# Designing a minibinder for a RelE/ParE family toxin

The target was a type II toxin-antitoxin system RelE/ParE family toxin from Hyphomicrobiaceae.

Target sequence: MSTKLPPLGPKSLRLTHKAEADFDDIIDYIDSEAGDDTAQRFADALDAELAKLALLGHGGVSREALSPGLRLTVFGNYSIYFRLTDDETIIVRILHGARDIAQIPFGDET

Starting minibinder sequence: LSGLTEEELLELRRYLREAIRTIKSQEEFIQVVLKILEISPALFSRLVYGFFRARAAAGRELTVDELKGIMRENLGVVEAEIARVRRRAQ

The two are predicted to dock like this:
């Protein structure tokens, strides 16, 4: 019996609705703290990091104990939680690294 | 692409022109795009999202010519920005 693993190589990128809100909240916070130019540069960099995760179709470390199939990579002070399927890189949440995640549900969603 | 210097834009143009001439595979396309990330996260994202859209529309892996097409479209964007920056400097 063979065990099927997600294939390497380019995948489609999808953000959950919560991950989209996380992204927007982060950019709004940086805008309020450091202004438009800094926020835009960070938005470009974060967006590129998400696109790179999908382009490469692998990466991060397993966080299976939090939720089945969940993976984690770090970008600056932020933790990017994501899943890999055969066809997609799914960004589940983007959370500040100091945040207490014990109460955060990482279930599948739209 | 606003916010890049003329020097940075000329470097992006050089990478795209060379890639259009020389790439022979999806792997080489990806390596060029990763180099572009070091200069411009915004252009990197344009190339990658263009790549994703083209793959979705095709329903298959892209040919080398299709990959070069994505690069040519983005070369045009870089060339337009160079022209804009040069007009502003006058």
């Amino acid at each position: 019996m063979s065990t099927k693993l997600p294939p390497l190589g380019p995948k489609s990128l999808r953000l959950t609705h919560k991950a989209e809100a996380d992204f927007d909240d982060i950019i709004d916070y940086i805008d309020s703290e450091a202004g438009d130019d800094t926020a835009q540069r960070f938005a470009d960099a974060l967006d590129a990091e998400l696109a790179k995760l999908a382009l490469l179709g692998h990466g991060g470390v397993s966080r299976e104990a939090l939720s089945p199939g969940l993976r984690l990579t770090v970008f600056g002070n932020y933790s990017i939680y994501f899943r890999l399927t055969d066809d997609e890189t799914i960004i589940v949440r983007i959370l500040h690294g100091a945040r207490d995640i014990a109460q955060i549900p990482f279930g599948d969603e739209t | 692409l606003s916010g890049l210097t003329e020097e940075e834009l000329l470097e992006l143009r050089r990478y795209l022109r060379e890639a259009i001439r020389t790439i022979k595979s999806q792997e080489e396309f990806i390596q060029v795009v990763l180099k572009i990330l070091e200069i411009s996260p915004a252009l990197f994202s344009r190339l990658v999202y263009g790549f994703f859209r083209a793959r979705a529309a095709a329903g298959r892996e892209l040919t080398v010519d299709e990959l070069k097409g994505i690069m040519r479209e983005n070369l045009g964007v870089v060339e337009a920005e160079i022209a804009r920056v040069r007009r502003r400097a006058q």

All structures and binding outcomes described here were predicted by computer, and none came from an experiment.

## The binder's helices 2 and 3

Round 1 introduced p.Val33Leu into helix 2 of the starting binder, and predicted binding was improved. Val33 had only grazed the target's Leu55, whereas Leu33 settled against it. Leucine reaches one carbon farther than valine, so it probably closed a gap beside this hydrophobic target side chain. The variant became the working design, the one on which each new mutation was made and against which it was judged.

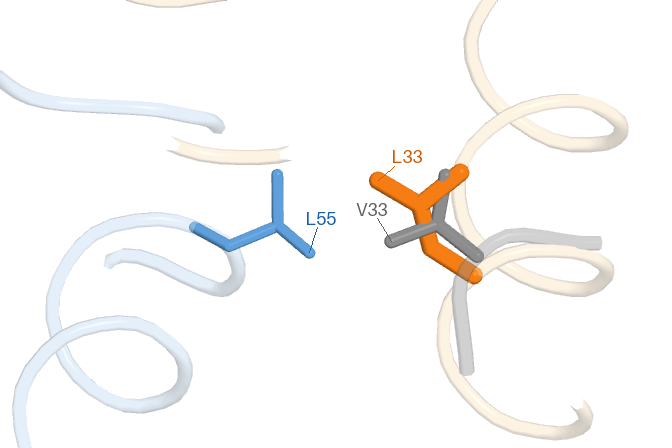
The binder's p.Val33Leu mutation beside the target's Leu55, with the old side chain in gray, the new one in orange and the target in blue. Dashes in these pictures mark polar contacts in a single prediction; a bond that most other predictions lack is treated as absent in the text.

In round 2, p.Ala56Ser in helix 3 left predicted binding unchanged. Neither alanine nor serine kept up any contact with the target from this position, so the added hydroxyl apparently had nothing to offer the interface. The working design retained Ala56.

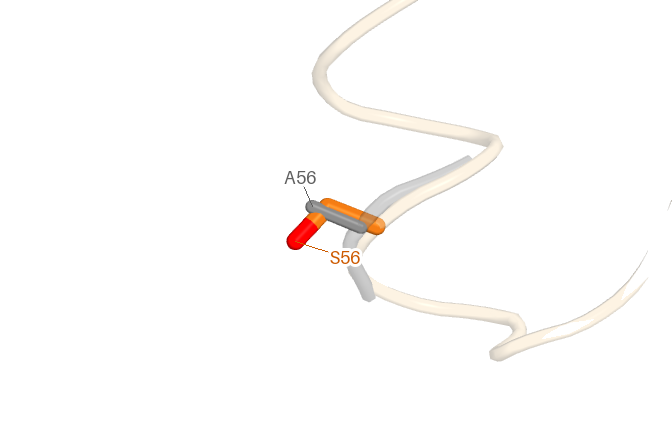
The binder's p.Ala56Ser mutation, with no target residue near enough to be drawn.

Round 3 tested p.Val48Ile in helix 3, which made predicted binding much weaker. Ile48 lay against the target's Ala51 and Leu55, just as Val48 had, but its neighbors lost ground. The binder's Phe44 came away from the target's Ala51, and the binder's Phe51 and Phe52 both came away from the target's Leu55. Valine may already have filled the available space, leaving the extra methyl group to prop the surfaces apart. Val48 stayed.

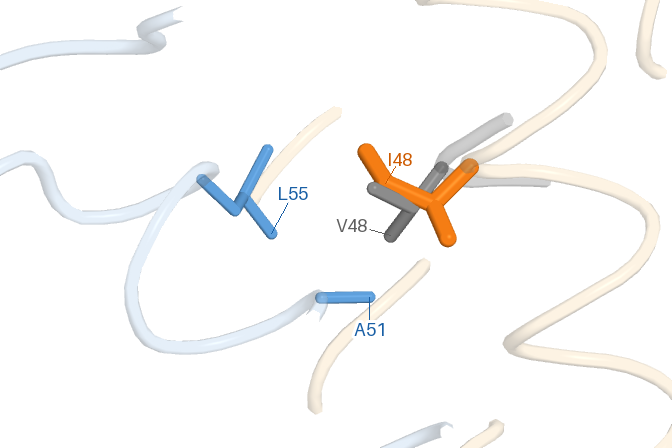
The binder's p.Val48Ile mutation with the target's Ala51 and Leu55.

With p.Phe44Val, also in helix 3, round 4 ranked far worse than the working design. Phe44 had spread across the target's Ala48, Ala51, Lys52 and Leu55, and with valine the complex could no longer be modelled reliably. Small alanines on a helix leave room for a broad ring to lie close, and valine was presumably too short to cover that surface. The mutation was discarded.

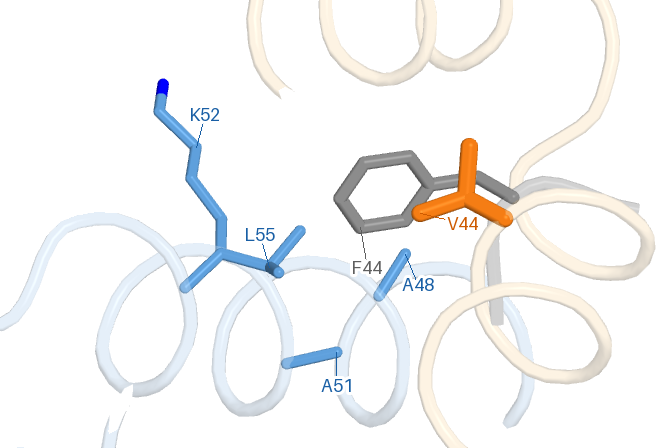
The binder's p.Phe44Val mutation with the target's Ala48, Ala51, Lys52 and Leu55.

## The helices on either side of helix 3

Round 5 placed p.Ala89Arg near the end of helix 4, and predicted binding stayed about the same. Like the alanine before it, the long, positively charged arginine found no lasting partner on the target. It was not carried forward.

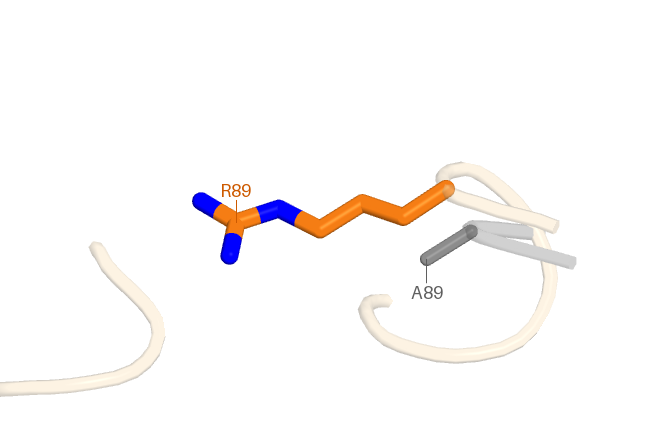
The binder's p.Ala89Arg mutation, with no target residue in drawing range.

The mutation in round 6 was p.Leu34Ala in helix 2, and predicted binding was greatly reduced. Leu34 had rested on the target's Lys52, a contact that alanine did not maintain, and the binder's Gln26 also lost touch with the target's Pro10. Although lysine ends in a charge, its hydrocarbon stem makes a good surface for a leucine. Removing that support may have loosened the seating of helix 2 as a whole, and Leu34 was kept.

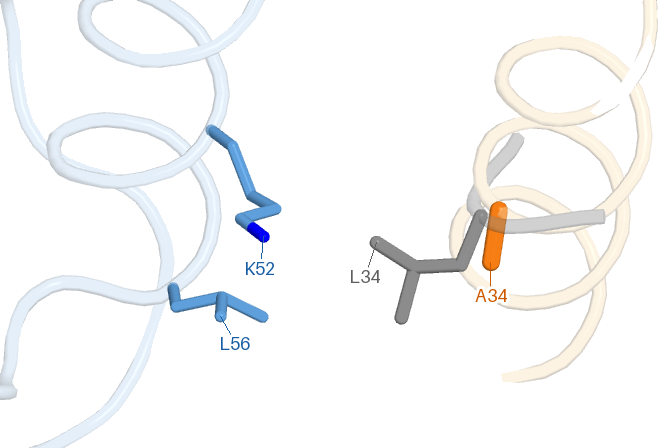
The binder's p.Leu34Ala mutation with the target's Lys52 and Leu56.

## Along helix 3

Round 7 brought p.Phe52Leu, and predicted binding was stronger. The binder's Phe52 had pressed against the target's Lys11, Ala54 and Leu55, while Leu52 only brushed the target's Pro10, Lys11 and Ala54. The contacts alone did not explain the gain. One possibility is that a smaller, more flexible side chain fitted more easily where the target's loop met its helix. Leu52 joined Leu33 in the working design.

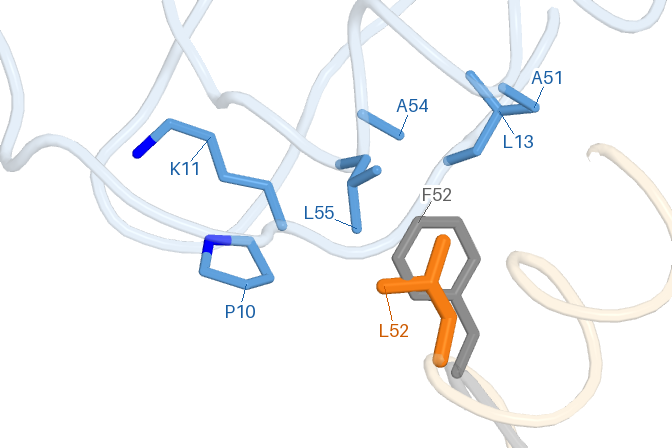
The binder's p.Phe52Leu mutation with the target's Pro10, Lys11, Leu13, Ala51, Ala54 and Leu55.

After p.Ser45Val in round 8, predicted binding was far weaker. The binder's Ser45 had formed hydrogen bonds with the target's Asp47 and with the backbone of its Ala48. Valine touched the same residues, but had no hydroxyl with which to bond. The binder's Tyr49 also lost both its hydrogen bond and its packing with Asp47, and the binder's Pro41 left the target's Asp44, although the binder's Ile30 gained contact with the target's Pro10.

Covering a carboxylate with a nonpolar group while taking away its hydrogen-bond partners is usually costly, and that likely happened at Asp47. Ser45 remained in place.

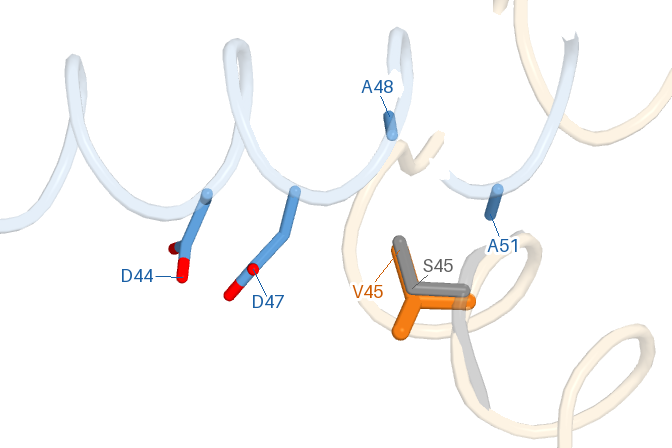
The binder's p.Ser45Val mutation with the target's Asp44, Asp47, Ala48 and Ala51.

Round 9, p.Arg55Leu, ranked worse. The binder's Arg55 had both leaned on the target's Pro10 and donated a hydrogen bond to that residue's backbone. Leucine preserved only the nonpolar contact, suggesting that the bond helped secure the binder to this target loop. The working design kept its arginine.

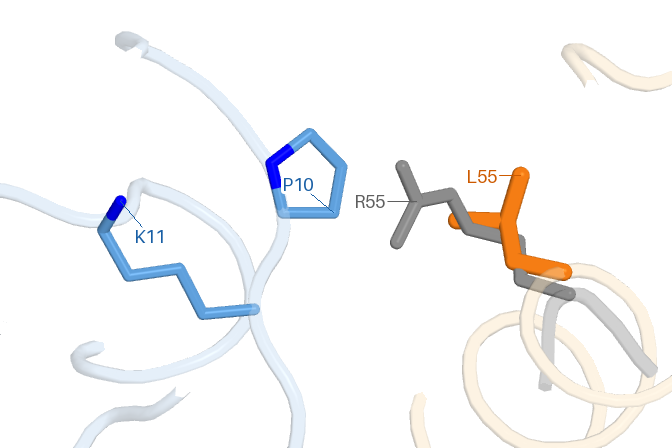
The binder's p.Arg55Leu mutation with the target's Pro10 and Lys11.

Predicted binding was unchanged by p.Ala42Val in round 10. Ala42 had made only glancing contact with the target's Asp44. Valine met it more fully, but the binder's neighboring Pro41 lost its own contact with that aspartate. One contact seemed simply to replace another, and the mutation was not adopted.

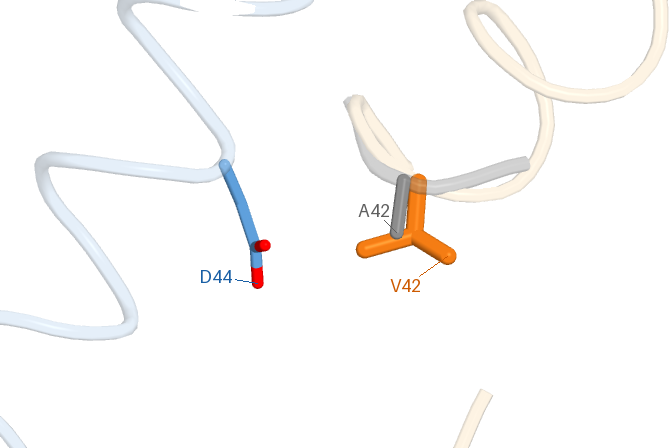
The binder's p.Ala42Val mutation beside the target's Asp44.

Round 11 tried p.Phe44Tyr, and predicted binding was reduced. Tyrosine still covered the target's Ala48, Lys52 and Leu55 and added a hydrogen bond to the backbone of Lys52, but it gave up phenylalanine's contact with the target's Ala51. Accommodating the hydroxyl may have shifted the ring off its best seat. The penalty was milder than with valine, consistent with a site that favored a broad ring, ideally a wholly nonpolar one. Phe44 was retained.

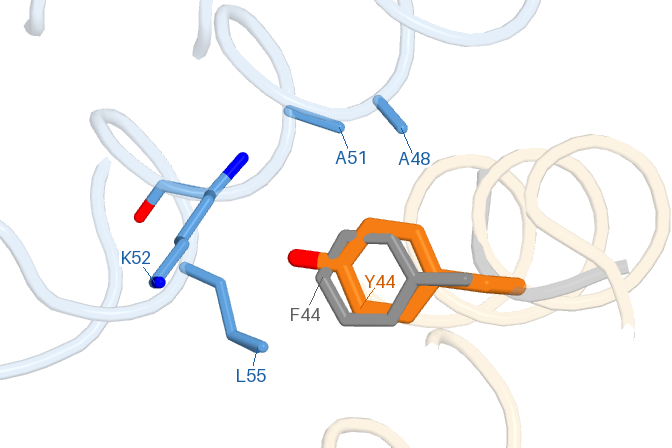
The binder's p.Phe44Tyr mutation with the target's Ala48, Ala51, Lys52 and Leu55.

In round 12, p.Ala42Lys ranked level with the working design. Lysine lay against the target's Asp44 more closely than alanine had, and the binder's Pro41 again lost that contact. Opposite charges might have been expected to help, but no salt bridge appeared in the model. Together with the valine result, this suggested a tolerant position at the rim of the interface, and Ala42 stayed.

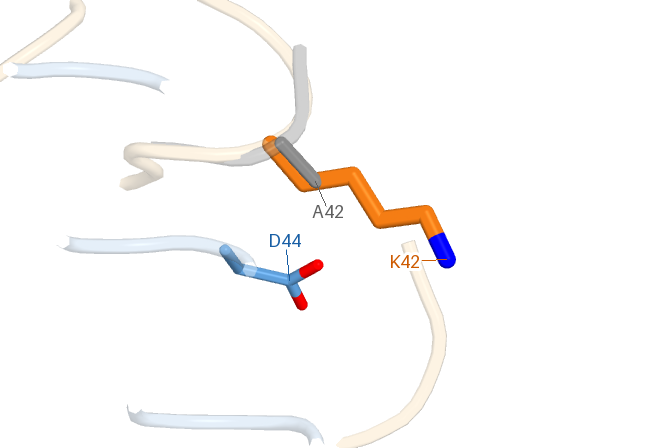
The binder's p.Ala42Lys mutation beside the target's Asp44.

## Helix 4 and the face toward the target's Pro10 and Leu55

Round 13 reversed a charge in helix 4 with p.Arg72Glu, leaving predicted binding essentially unchanged. Neither side chain engaged the target in a sustained way, which probably explained why the sign of the charge mattered so little. The working design continued with Arg72.

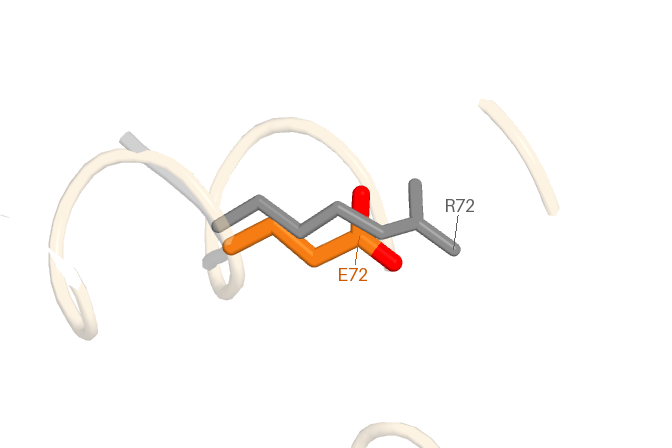
The binder's p.Arg72Glu mutation, with no target residue close enough to appear.

For round 14, the mutation was p.Leu52Tyr in helix 3, and predicted binding was sharply reduced. Where leucine had touched lightly, tyrosine pressed against the target's Pro10, Lys11, Ser12 and Ala54, and it formed hydrogen bonds to the target backbone at Lys11, Ala54 and Leu55. The binder's Ile30 also gained contact with the target's Pro10. However, the binder's Val48 lost the target's Leu55, and the binder's Tyr49 lost the target's Ala51.

The large ring may have made its own contacts at the expense of the central packing. That reading also fitted the earlier preference for leucine over phenylalanine, and it showed why a side chain has to be judged together with its neighbors. Leu52 was kept.

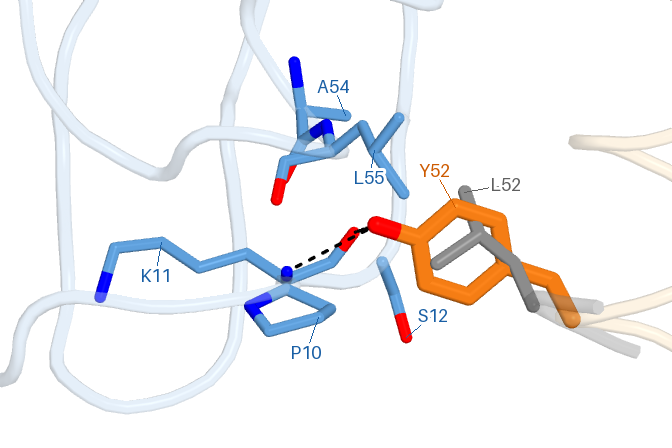
The binder's p.Leu52Tyr mutation with the target's Pro10, Lys11, Ser12, Ala54 and Leu55.

Round 15 put p.Phe44Gln into helix 3, and the variant ranked much worse. As with valine, no dependable binding arrangement emerged. Glutamine is longer than valine, but its polar amide was probably a poor substitute for a ring across the target's Ala48, Ala51, Lys52 and Leu55. Every replacement tried here thus pointed to a need for both breadth and hydrophobicity, and Phe44 stayed.

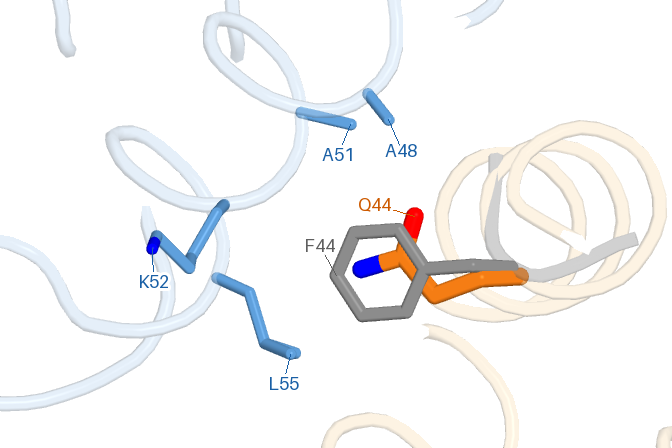
The binder's p.Phe44Gln variant laid onto the earlier design's pose, with the target's Ala48, Ala51, Lys52 and Leu55.

Round 16 made p.Ile30Val in helix 2, with no appreciable change in predicted binding. Valine sat against the target's Leu55 as isoleucine had, so the missing methyl group appeared dispensable. The working design held on to Ile30.

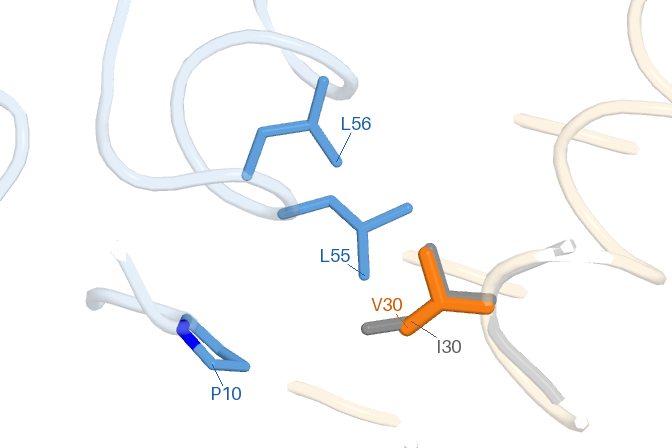
The binder's p.Ile30Val mutation with the target's Pro10, Leu55 and Leu56.

## The complete interface

The best design overall was the one from round 7, carrying p.Val33Leu and p.Phe52Leu. Its predicted binding was much stronger than that of the starting binder, and its interface was modelled with confidence.

Final minibinder sequence: LSGLTEEELLELRRYLREAIRTIKSQEEFIQVLLKILEISPALFSRLVYGFLRARAAAGRELTVDELKGIMRENLGVVEAEIARVRRRAQ

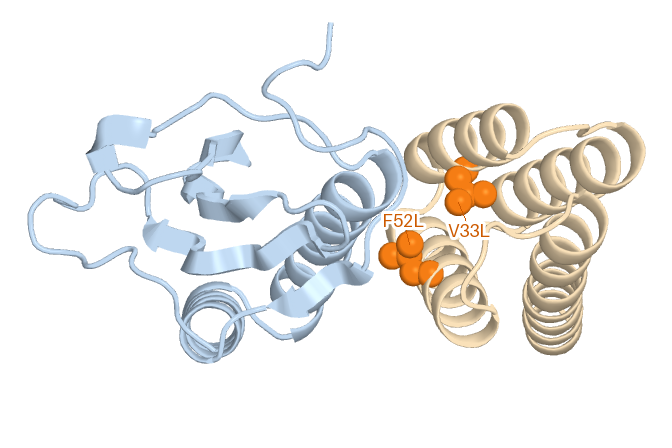
The whole final complex, with the target in pale blue, the binder in pale orange and the side chains that differ from the start as orange spheres.

The predictions favored a closely fitted hydrophobic cover over the target helix bearing Ala48, Ala51, Lys52 and Leu55. On the binder, that meant phenylalanine at 44, valine at 48 and leucines at 33 and 34, with either isoleucine or valine at 30. The binder's Phe51 bridged the target's Leu55 and Pro10, and its Gln26 also met Pro10, though neither position was varied. At binder position 52, leucine was preferred to either aromatic residue tried.

Around that cover, the models favored hydrogen-bond donors: the binder's Ser45 and Tyr49 for the target's Asp47, and the binder's Arg55 for the backbone of the target's Pro10. The mutations tried at binder positions 42, 56, 72 and 89 made little difference. For stronger predicted binding, the changes to avoid were shrinking the binder's Phe44 or Leu34, adding polarity at 44, adding bulk at 48 or 52, and replacing the donors at 45 or 55 with purely nonpolar side chains.